Q: Which surface of the target, a nucleotidyltransferase family protein from Chlorobaculum, does this nanobody cover?

Target sequence: MEIPLDMLRTICKECSVRKLSIVGSIARGDEGPESDVDLLVEFKRQGSPLRQYMETKKRFEKLFHRKVDLIERSAMRNKRFEASVLQDEKVIYEA

Starting nanobody: QVQLVESGGGLVQAGGSLRLSCAASGSISSFGAVGWYRQAPGKQRELVAVILNSGLRLYADSVEGRSTISSDNAKNTVYLQLSSLKPEDTAVYYCNAAPSRSSFPSEDGGYWGQGTQVTVSS

Predicted structure:
């Protein structure tokens, strides 16, 4: 899978992303050709979190041409789930 | 300590091709990613391409469609194939290896090579 760096950075800046990582099957290198893209995101503080989340998800789906599962780092509440997600984390943007 | 050595640079006519190599003294599978940077005279160093240990590849717009990053784990080498070269591609090309399995190339960290000069004549 190939990712355009400049557009990735543009989306992250415009959507106030502080840190973005790939997780899941793509991060492990065991994805199929139609696998969803699992992203772990940390936003800068913003006034409308739901709109920010929805817009960011849509922008990344357009970028990757695939369904994106966007996981917000601050929303992870289960320690076992969090540990599983972080085990494979590959950071691809950090402001 | 890990050493990175770039090679494959040189003088080439516009429209030509070069394959740059980044050979590592240790296993490249132990790095999170290997990236290629370039620095033209009087310019800041810029990230051109990255390959993650997962096989994920990222490219800057300036080389999109004209470059391919790849790795050969048996040879502990990462390659950058450049094609359709332009005078604007003239620079010293450096490889950078991210030191942990979860890190991304960074100007402030990791292991750096000494660089290889690419000169593209018009």
């Amino acid at each position: 899978m190939e990712i355009p760096l400049d557009m990735l950075r543009t989306i992250c800046k415009e959507c106030s992303v502080r840190k973005l990582s790939i997780v899941g099957s793509i991060a492990r290198g065991d994805e199929g050709p139609e696998s969803d893209v699992d992203l772990l995101v940390e936003f800068k503080r913003q006034g409308s979190p739901l709109r920010q989340y929805m817009e960011t998800k849509k922008r990344f789906e357009k970028l990757f041409h695939r369904k994106v599962d966007l996981i917000e780092r601050s929303a992870m509440r289960n320690k076992r789930f969090e540990a599983s997600v972080l085990q494979d984390e590959k950071v691809i943007y950090e402001a | 300590q890990v050493q990175l050595v770039e090679s494959g640079g040189g003088l080439v006519q516009a429209g030509g091709s070069l394959r740059l190599s980044c050979a590592a003294s240790g296993s490249i599978s132990s790095f999170g990613a290997v990236g290629w940077y370039r620095q033209a005279p009087g310019k800041q160093r810029e990230l051109v391409a990255v390959i993650l240990n997962s096989g994920l590849r990222l490219y800057a717009d300036s080389v999109e469609g004209r470059s391919t990053i790849s790795s050969d784990n048996a040879k502990n080498t990462v390659y950058l194939q450049l094609s359709s070269l332009k005078p604007e591609d003239t620079a010293v090309y450096y490889c950078n290896a991210a030191p942990s399995r979860s890190s991304f190339p960074s100007e402030d960290g990791g292991y750096w090579g000494q660089g290889t000069q690419v000169t593209v004549s018009s």

A: The binder's CDR2 loop pairs backbone to backbone with the target's N-terminal strand and touches Ile22, Ala27 and Lys90. Its CDR3 lies against the target's C-terminal strand at Lys90, Val91 and Ile92. Numbering is sequential along each chain, not by an antibody scheme. All structures and outcomes here are computed predictions, not measurements.

Q: Binder Leu58 packs on the target's Ile3 and Leu5. Can you tell me whether L58V improves or worsens predicted binding?

A: It worsens it compared with the baseline, the best design so far. No reliable pose emerges. Valine may be too short to reach those hydrophobic residues.

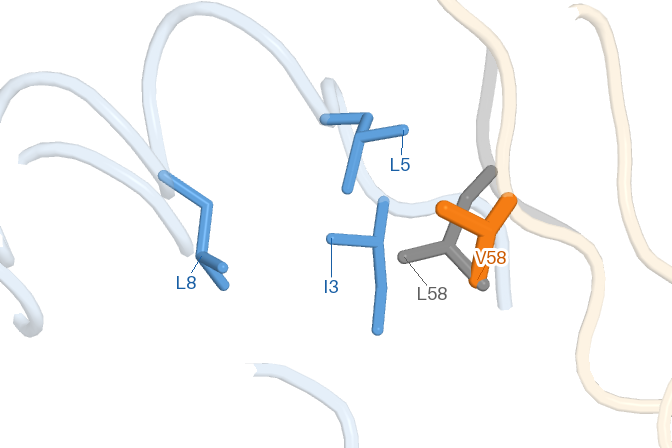
L58V near target Ile3, Leu5 and Leu8, with the old side chain gray, the new one orange and target residues blue. Here and below, any dashes link polar atoms that lie close in one sampled model; the text counts only contacts that most of the models share.

Q: Binder Leu52 touches target Lys90, Ser54 touches Ala27, and Leu56 touches Met1, Ile3 and Ile22. Is predicted binding better after L52T, S54N and L56N together?

A: No, it's worse, and the binder cannot be placed confidently. Trading two leucines for polar residues probably costs hydrophobic packing, but no single change can be blamed.

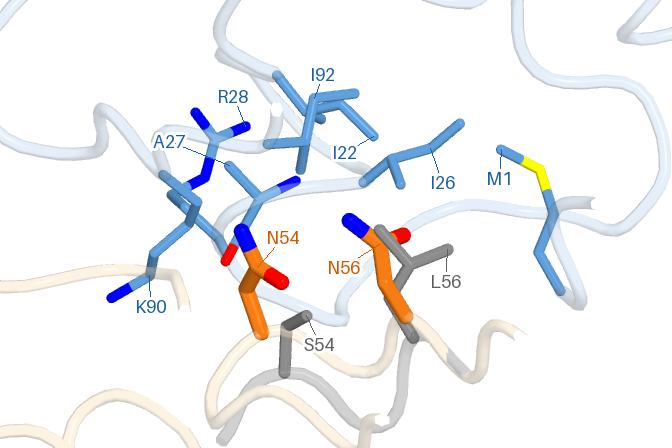
L56N and S54N, laid onto the earlier pose, near target Met1, Ile22 and Ala27.

Q: Binder Gly55 only grazes target Met1. Explain what G55R does to modelled binding.

A: It enhances it greatly, giving a new baseline. Arg55 makes a backbone hydrogen bond with target Met1, packs on Gly29 and hydrogen-bonds to its backbone, and forms a salt bridge with Glu31. Binder Leu56 and Leu58 gain packing, while Asn53 and Arg57 lose some contact. The gain likely comes from engaging a target loop that glycine cannot reach.

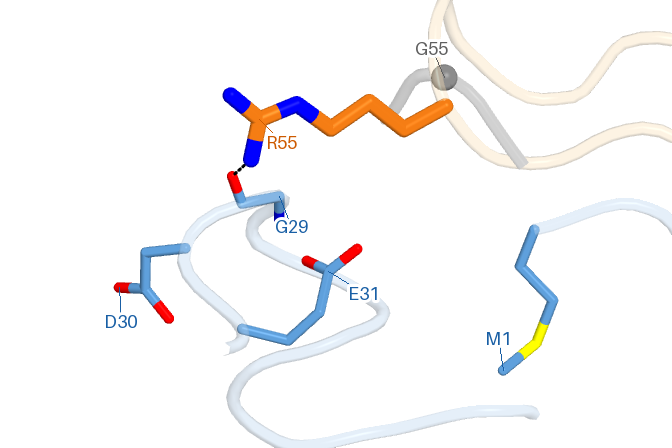
G55R with target Met1, Gly29 and Glu31.

Q: In this baseline, binder Leu52 packs on target Lys90 and Ile92. Is L52S predicted to be deleterious?

A: Yes, severely, and no convincing pose remains. Small, polar serine presumably cannot cover Ile92 and the hydrocarbon stem of Lys90.

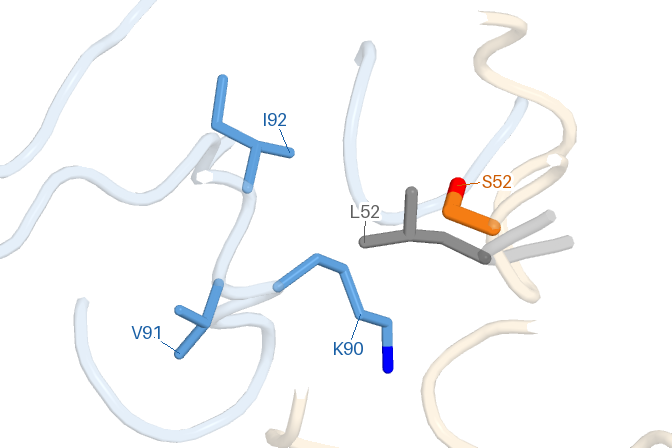
L52S with target Lys90, Val91 and Ile92.

Q: Binder Tyr59 rests on target Glu2 and makes backbone hydrogen bonds with Ile3 and Leu5. Does Y59W improve or worsen predicted binding?

A: It worsens it greatly, leaving the pose uncertain. The larger double ring may be hard to fit without disturbing the backbone pairing.

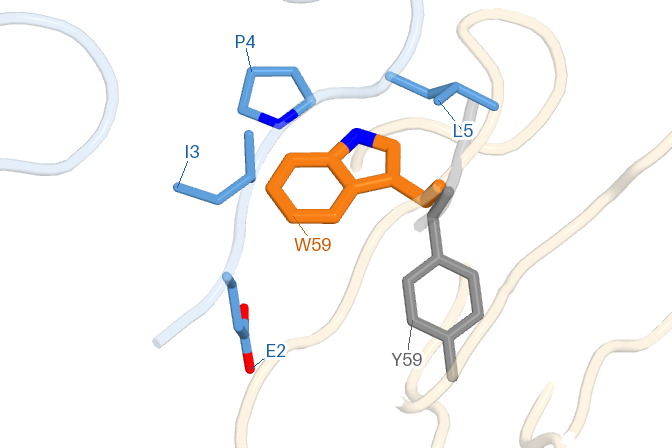
Y59W beside target Glu2 through Leu5.

Q: Is predicted binding better after Y59F, at that same position over target Glu2?

A: Not better; about unchanged, so Tyr59 stays. Phenylalanine keeps the packing and both backbone links, which suggests the hydroxyl contributes little.

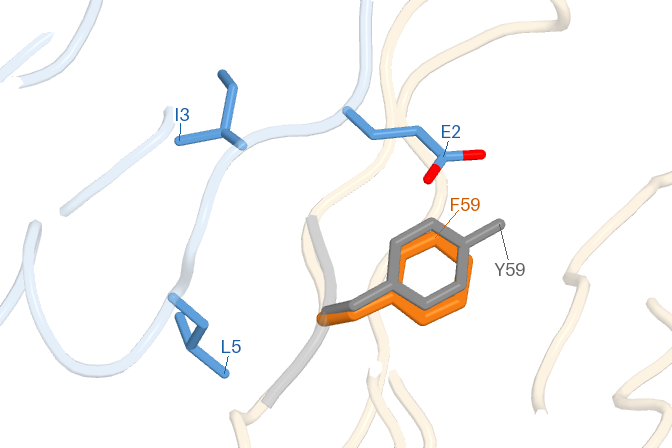
Y59F with target Glu2, Ile3 and Leu5.

Q: Binder Arg55 reaches target Met1, Gly29 and Glu31, Tyr59 lies on Glu2, and Ser103 just brushes Val91 and Glu94. Explain what R55K, Y59D and S103F do together.

A: They sharply impair predicted binding. Lys55 loses the Gly29 contacts and the salt bridge, and Asp59 puts a negative charge beside target Glu2. Phe103 gains packing on target Ile22, Lys90 and Ile92, while binder Leu52 and Leu56 lose some of theirs. Charge repulsion or crowding could be responsible, but this trial cannot separate them.

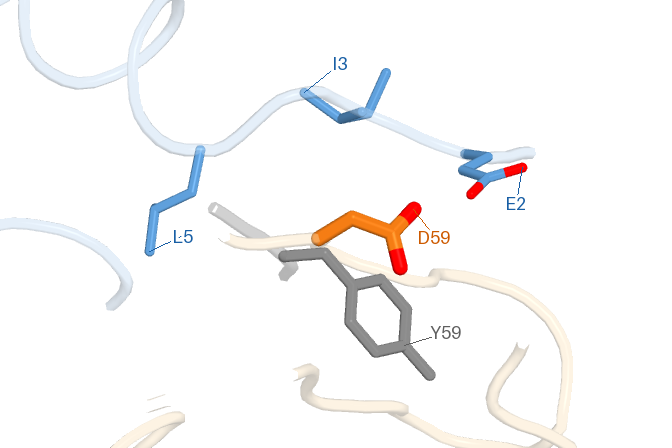
Y59D with target Glu2, Ile3 and Leu5.

Q: Is R55Y, replacing the arginine that pairs with target Glu31, deleterious in the model?

A: No, it is about neutral, and Arg55 stays. Tyrosine loses the salt bridge but keeps the backbone bond to target Met1 and the packing on Gly29. Those contacts may matter more than the charge.

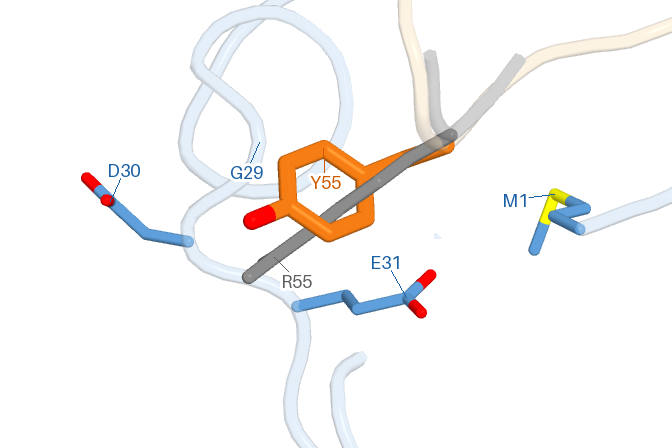
R55Y with target Met1, Gly29 and Glu31.

Q: Binder Arg57 pairs with the backbone of target Met1 and Ile3, Arg101 sits near the like-charged Lys90, and Phe104 packs on Val91 and Ile92. Do R57L, R101A and F104W together improve or worsen predicted binding?

A: They worsen it greatly. With three changes and no dependable pose, the cause is unclear.

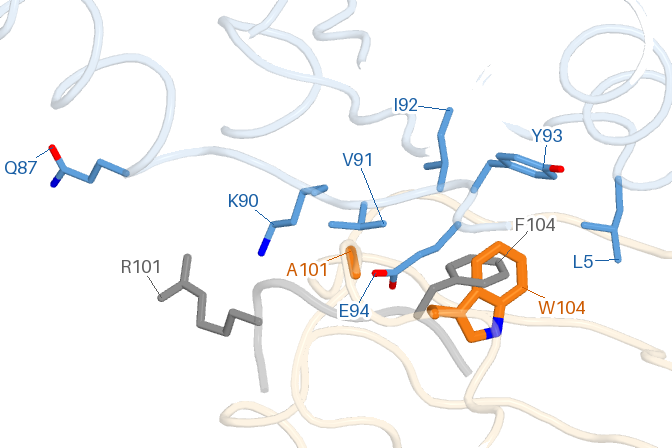
F104W and R101A, laid onto the earlier pose, near target Lys90, Val91 and Ile92.

Q: Is predicted binding better after F104W alone, at the position covering target Val91 and Ile92?

A: No, it's much worse, so this change could account for the previous loss. Tryptophan still packs on both residues, so the contacts don't explain the drop. Its bulk may simply fit less well.

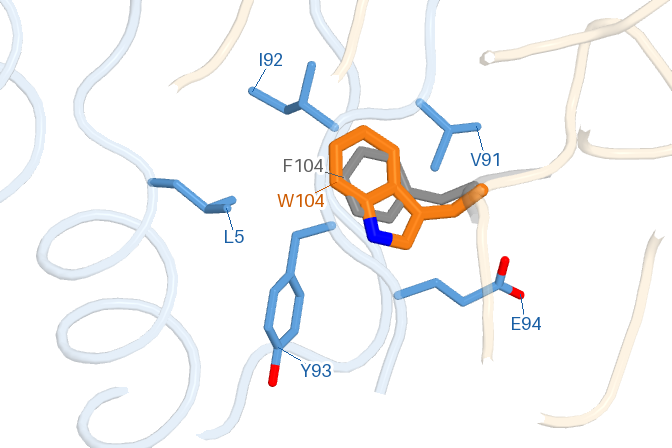
F104W with target Val91, Ile92 and Tyr93.

Q: Binder Leu56 packs on target Met1, Ile3, Ile22 and Lys90. Explain what L56I does to modelled binding.

A: It enhances it and joins the baseline. Ile56 keeps target Ile22 and Lys90, and trades Met1 and Ile3 for Ile26. Branching closer to the backbone may suit this hydrophobic patch, and isoleucine also favors an extended, strand-like shape.

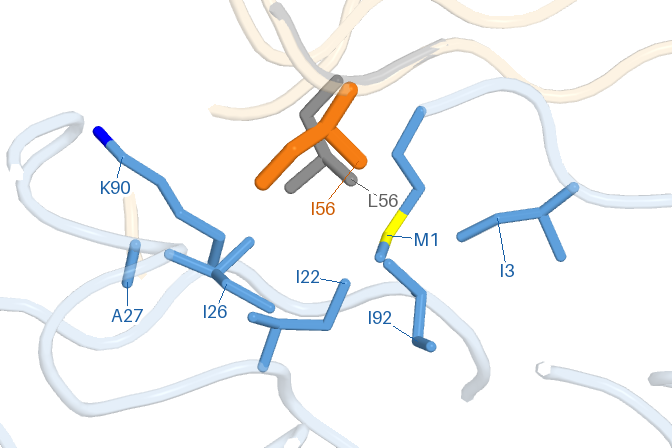
L56I with target Ile22, Ile26 and Lys90.

Q: Binder Leu52 still sits on target Lys90 and Ile92. Is L52M predicted to be deleterious?

A: Yes. Methionine keeps target Lys90 but loses Ile92, as does binder Leu58. Binder Arg55 and Ser102 lose hydrogen bonds, although Asn53 gains one. Leucine's branched shape seems to matter as well as its hydrophobicity.

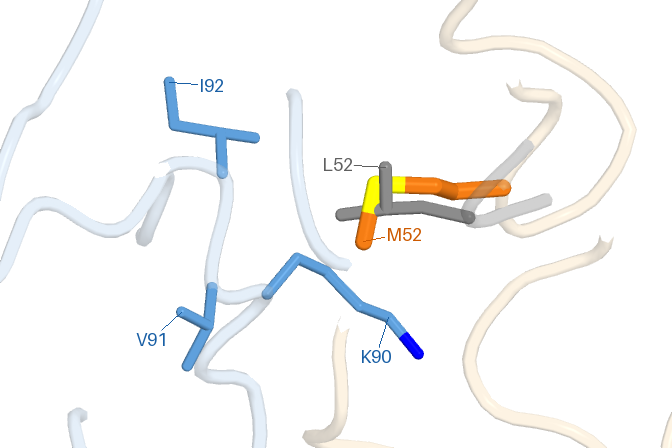
L52M with target Lys90, Val91 and Ile92.

Q: Binder Arg55 contacts target Met1, Gly29 and Glu31, Tyr59 packs on Glu2, and Ser102 hydrogen-bonds to Lys19. Do R55K, Y59Q and S102G together improve or worsen predicted binding?

A: Neither; they look neutral, and the baseline stands. Lys55 and Gln59 keep their backbone links but lose target Glu31 and Glu2, respectively. Gly102 bonds to the backbone of target Val91 instead, and binder Arg57 forms a salt bridge with Glu2. Gains may offset losses, with the preserved strand pairing holding the pose.

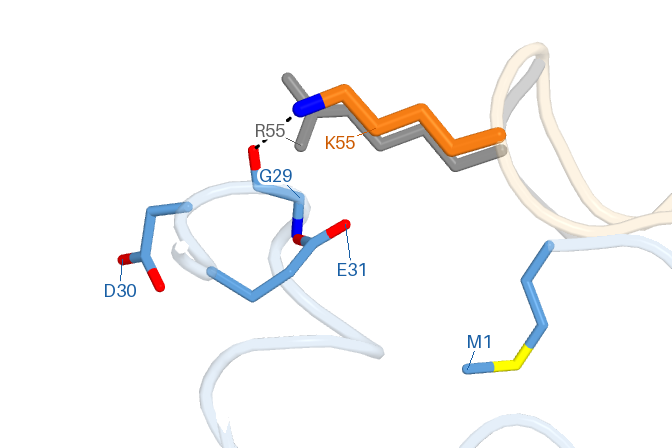
R55K with target Met1, Gly29 and Glu31.

Q: Binder Asn53 grazes target Ala27 and Lys90, Ser102 bonds to Lys19, and Ser103 skims Val91 and Glu94. Is predicted binding better after N53S, S102N and S103R?

A: Better, yes, and all three enter the baseline. Ser53 makes no lasting contact, Asn102 keeps the bond to target Lys19, and Arg103 packs on Glu94 and forms a salt bridge with it. Binder Phe104 also gains packing on target Glu94, and Leu47 on Arg9. The charge pair is a plausible cause, though it is not isolated here.

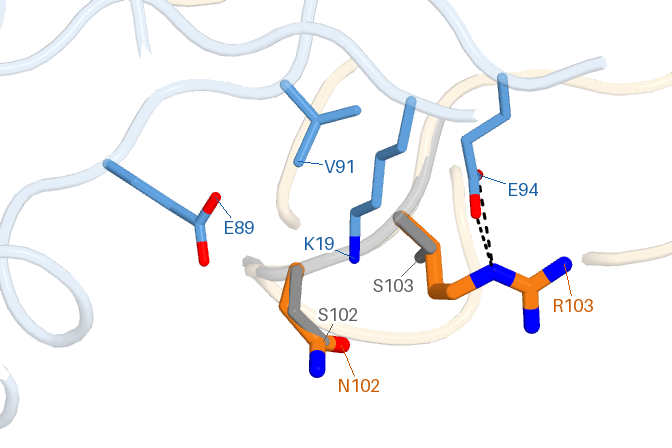
S102N and S103R with target Lys19, Val91 and Glu94.

Q: Binder Ile56 packs on target Ile22, Ile26 and Lys90, Asn102 bonds to Lys19, and Arg103 pairs with Glu94. Explain what I56N, N102S and R103S do together.

A: They greatly impair predicted binding, and no trustworthy pose is found. Both serines were present in earlier baselines, so suspicion falls on polar Asn56 facing a hydrophobic patch. Losing the salt bridge may contribute too.

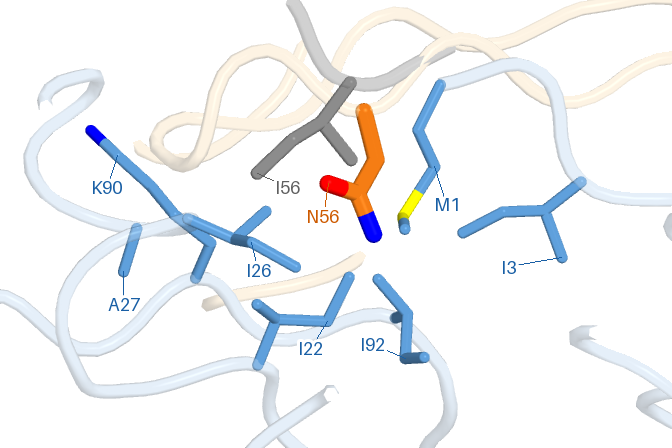
I56N, laid onto the earlier pose, near target Ile22, Ile26 and Lys90.

Q: Is R103W alone, replacing the partner of target Glu94, deleterious in the model?

A: Yes, strongly. Tryptophan gives up target Glu94 and packs on Ile92, while binder Leu52 loses Lys90 and Val91, and Leu47 loses Arg9. Beyond removing the charge pair, the ring may displace neighboring contacts.

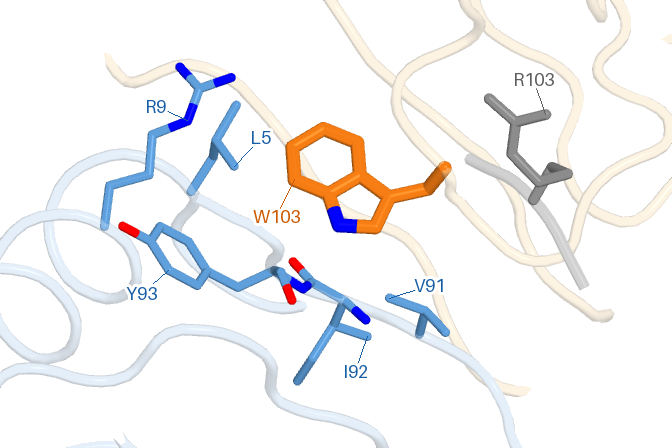
R103W, with the old binder laid onto the new pose, near target Val91, Ile92 and Tyr93.

Q: Binder Asn102 has a backbone hydrogen bond to target Lys19. Does N102Y improve or worsen predicted binding?

A: Neither; it looks neutral, so Asn102 stays. Tyrosine keeps that bond, and binder Arg101 gains one to the backbone of target Gln87. Serine, asparagine and tyrosine all hold Lys19, probably because the bond relies on the backbone.

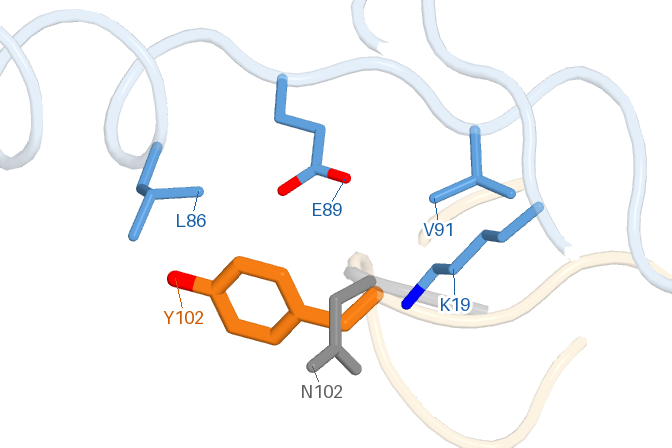
N102Y with target Lys19, Glu89 and Val91.

Q: Which design is best overall?

A: The one carrying N53S, G55R, L56I, S102N and S103R. It is predicted to bind far better than the starting nanobody, with a confidently modelled interface.

Final sequence: QVQLVESGGGLVQAGGSLRLSCAASGSISSFGAVGWYRQAPGKQRELVAVILSSRIRLYADSVEGRSTISSDNAKNTVYLQLSSLKPEDTAVYYCNAAPSRNRFPSEDGGYWGQGTQVTVSS

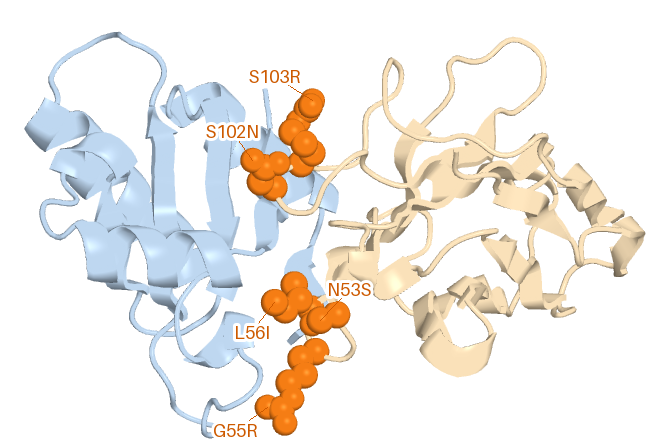
The whole final complex, with the target pale blue, the binder pale orange and the changed side chains as orange spheres.

Q: What does this target want from a binder?

A: The predictions favor backbone pairing of binder residues 55, 57 and 59 with the target's N-terminal strand, supported by closely fitting hydrophobic side chains. These are Leu52 on target Lys90 through Ile92, Ile56 on Ile22 and Ile26, Leu58 on Ile3 and Leu5, and Phe104 on Val91 and Ile92.

They also favor arginine or tyrosine over glycine at binder position 55, beside target Gly29, and arginine at 103, facing target Glu94. Binder position 59 takes tyrosine or phenylalanine, and 102 appears permissive.

They disfavor serine or methionine at binder position 52, valine at 58, and tryptophan at 59, 103 or 104. Asparagine at 56 and aspartate at 59 also look risky, though both appear only alongside other changes.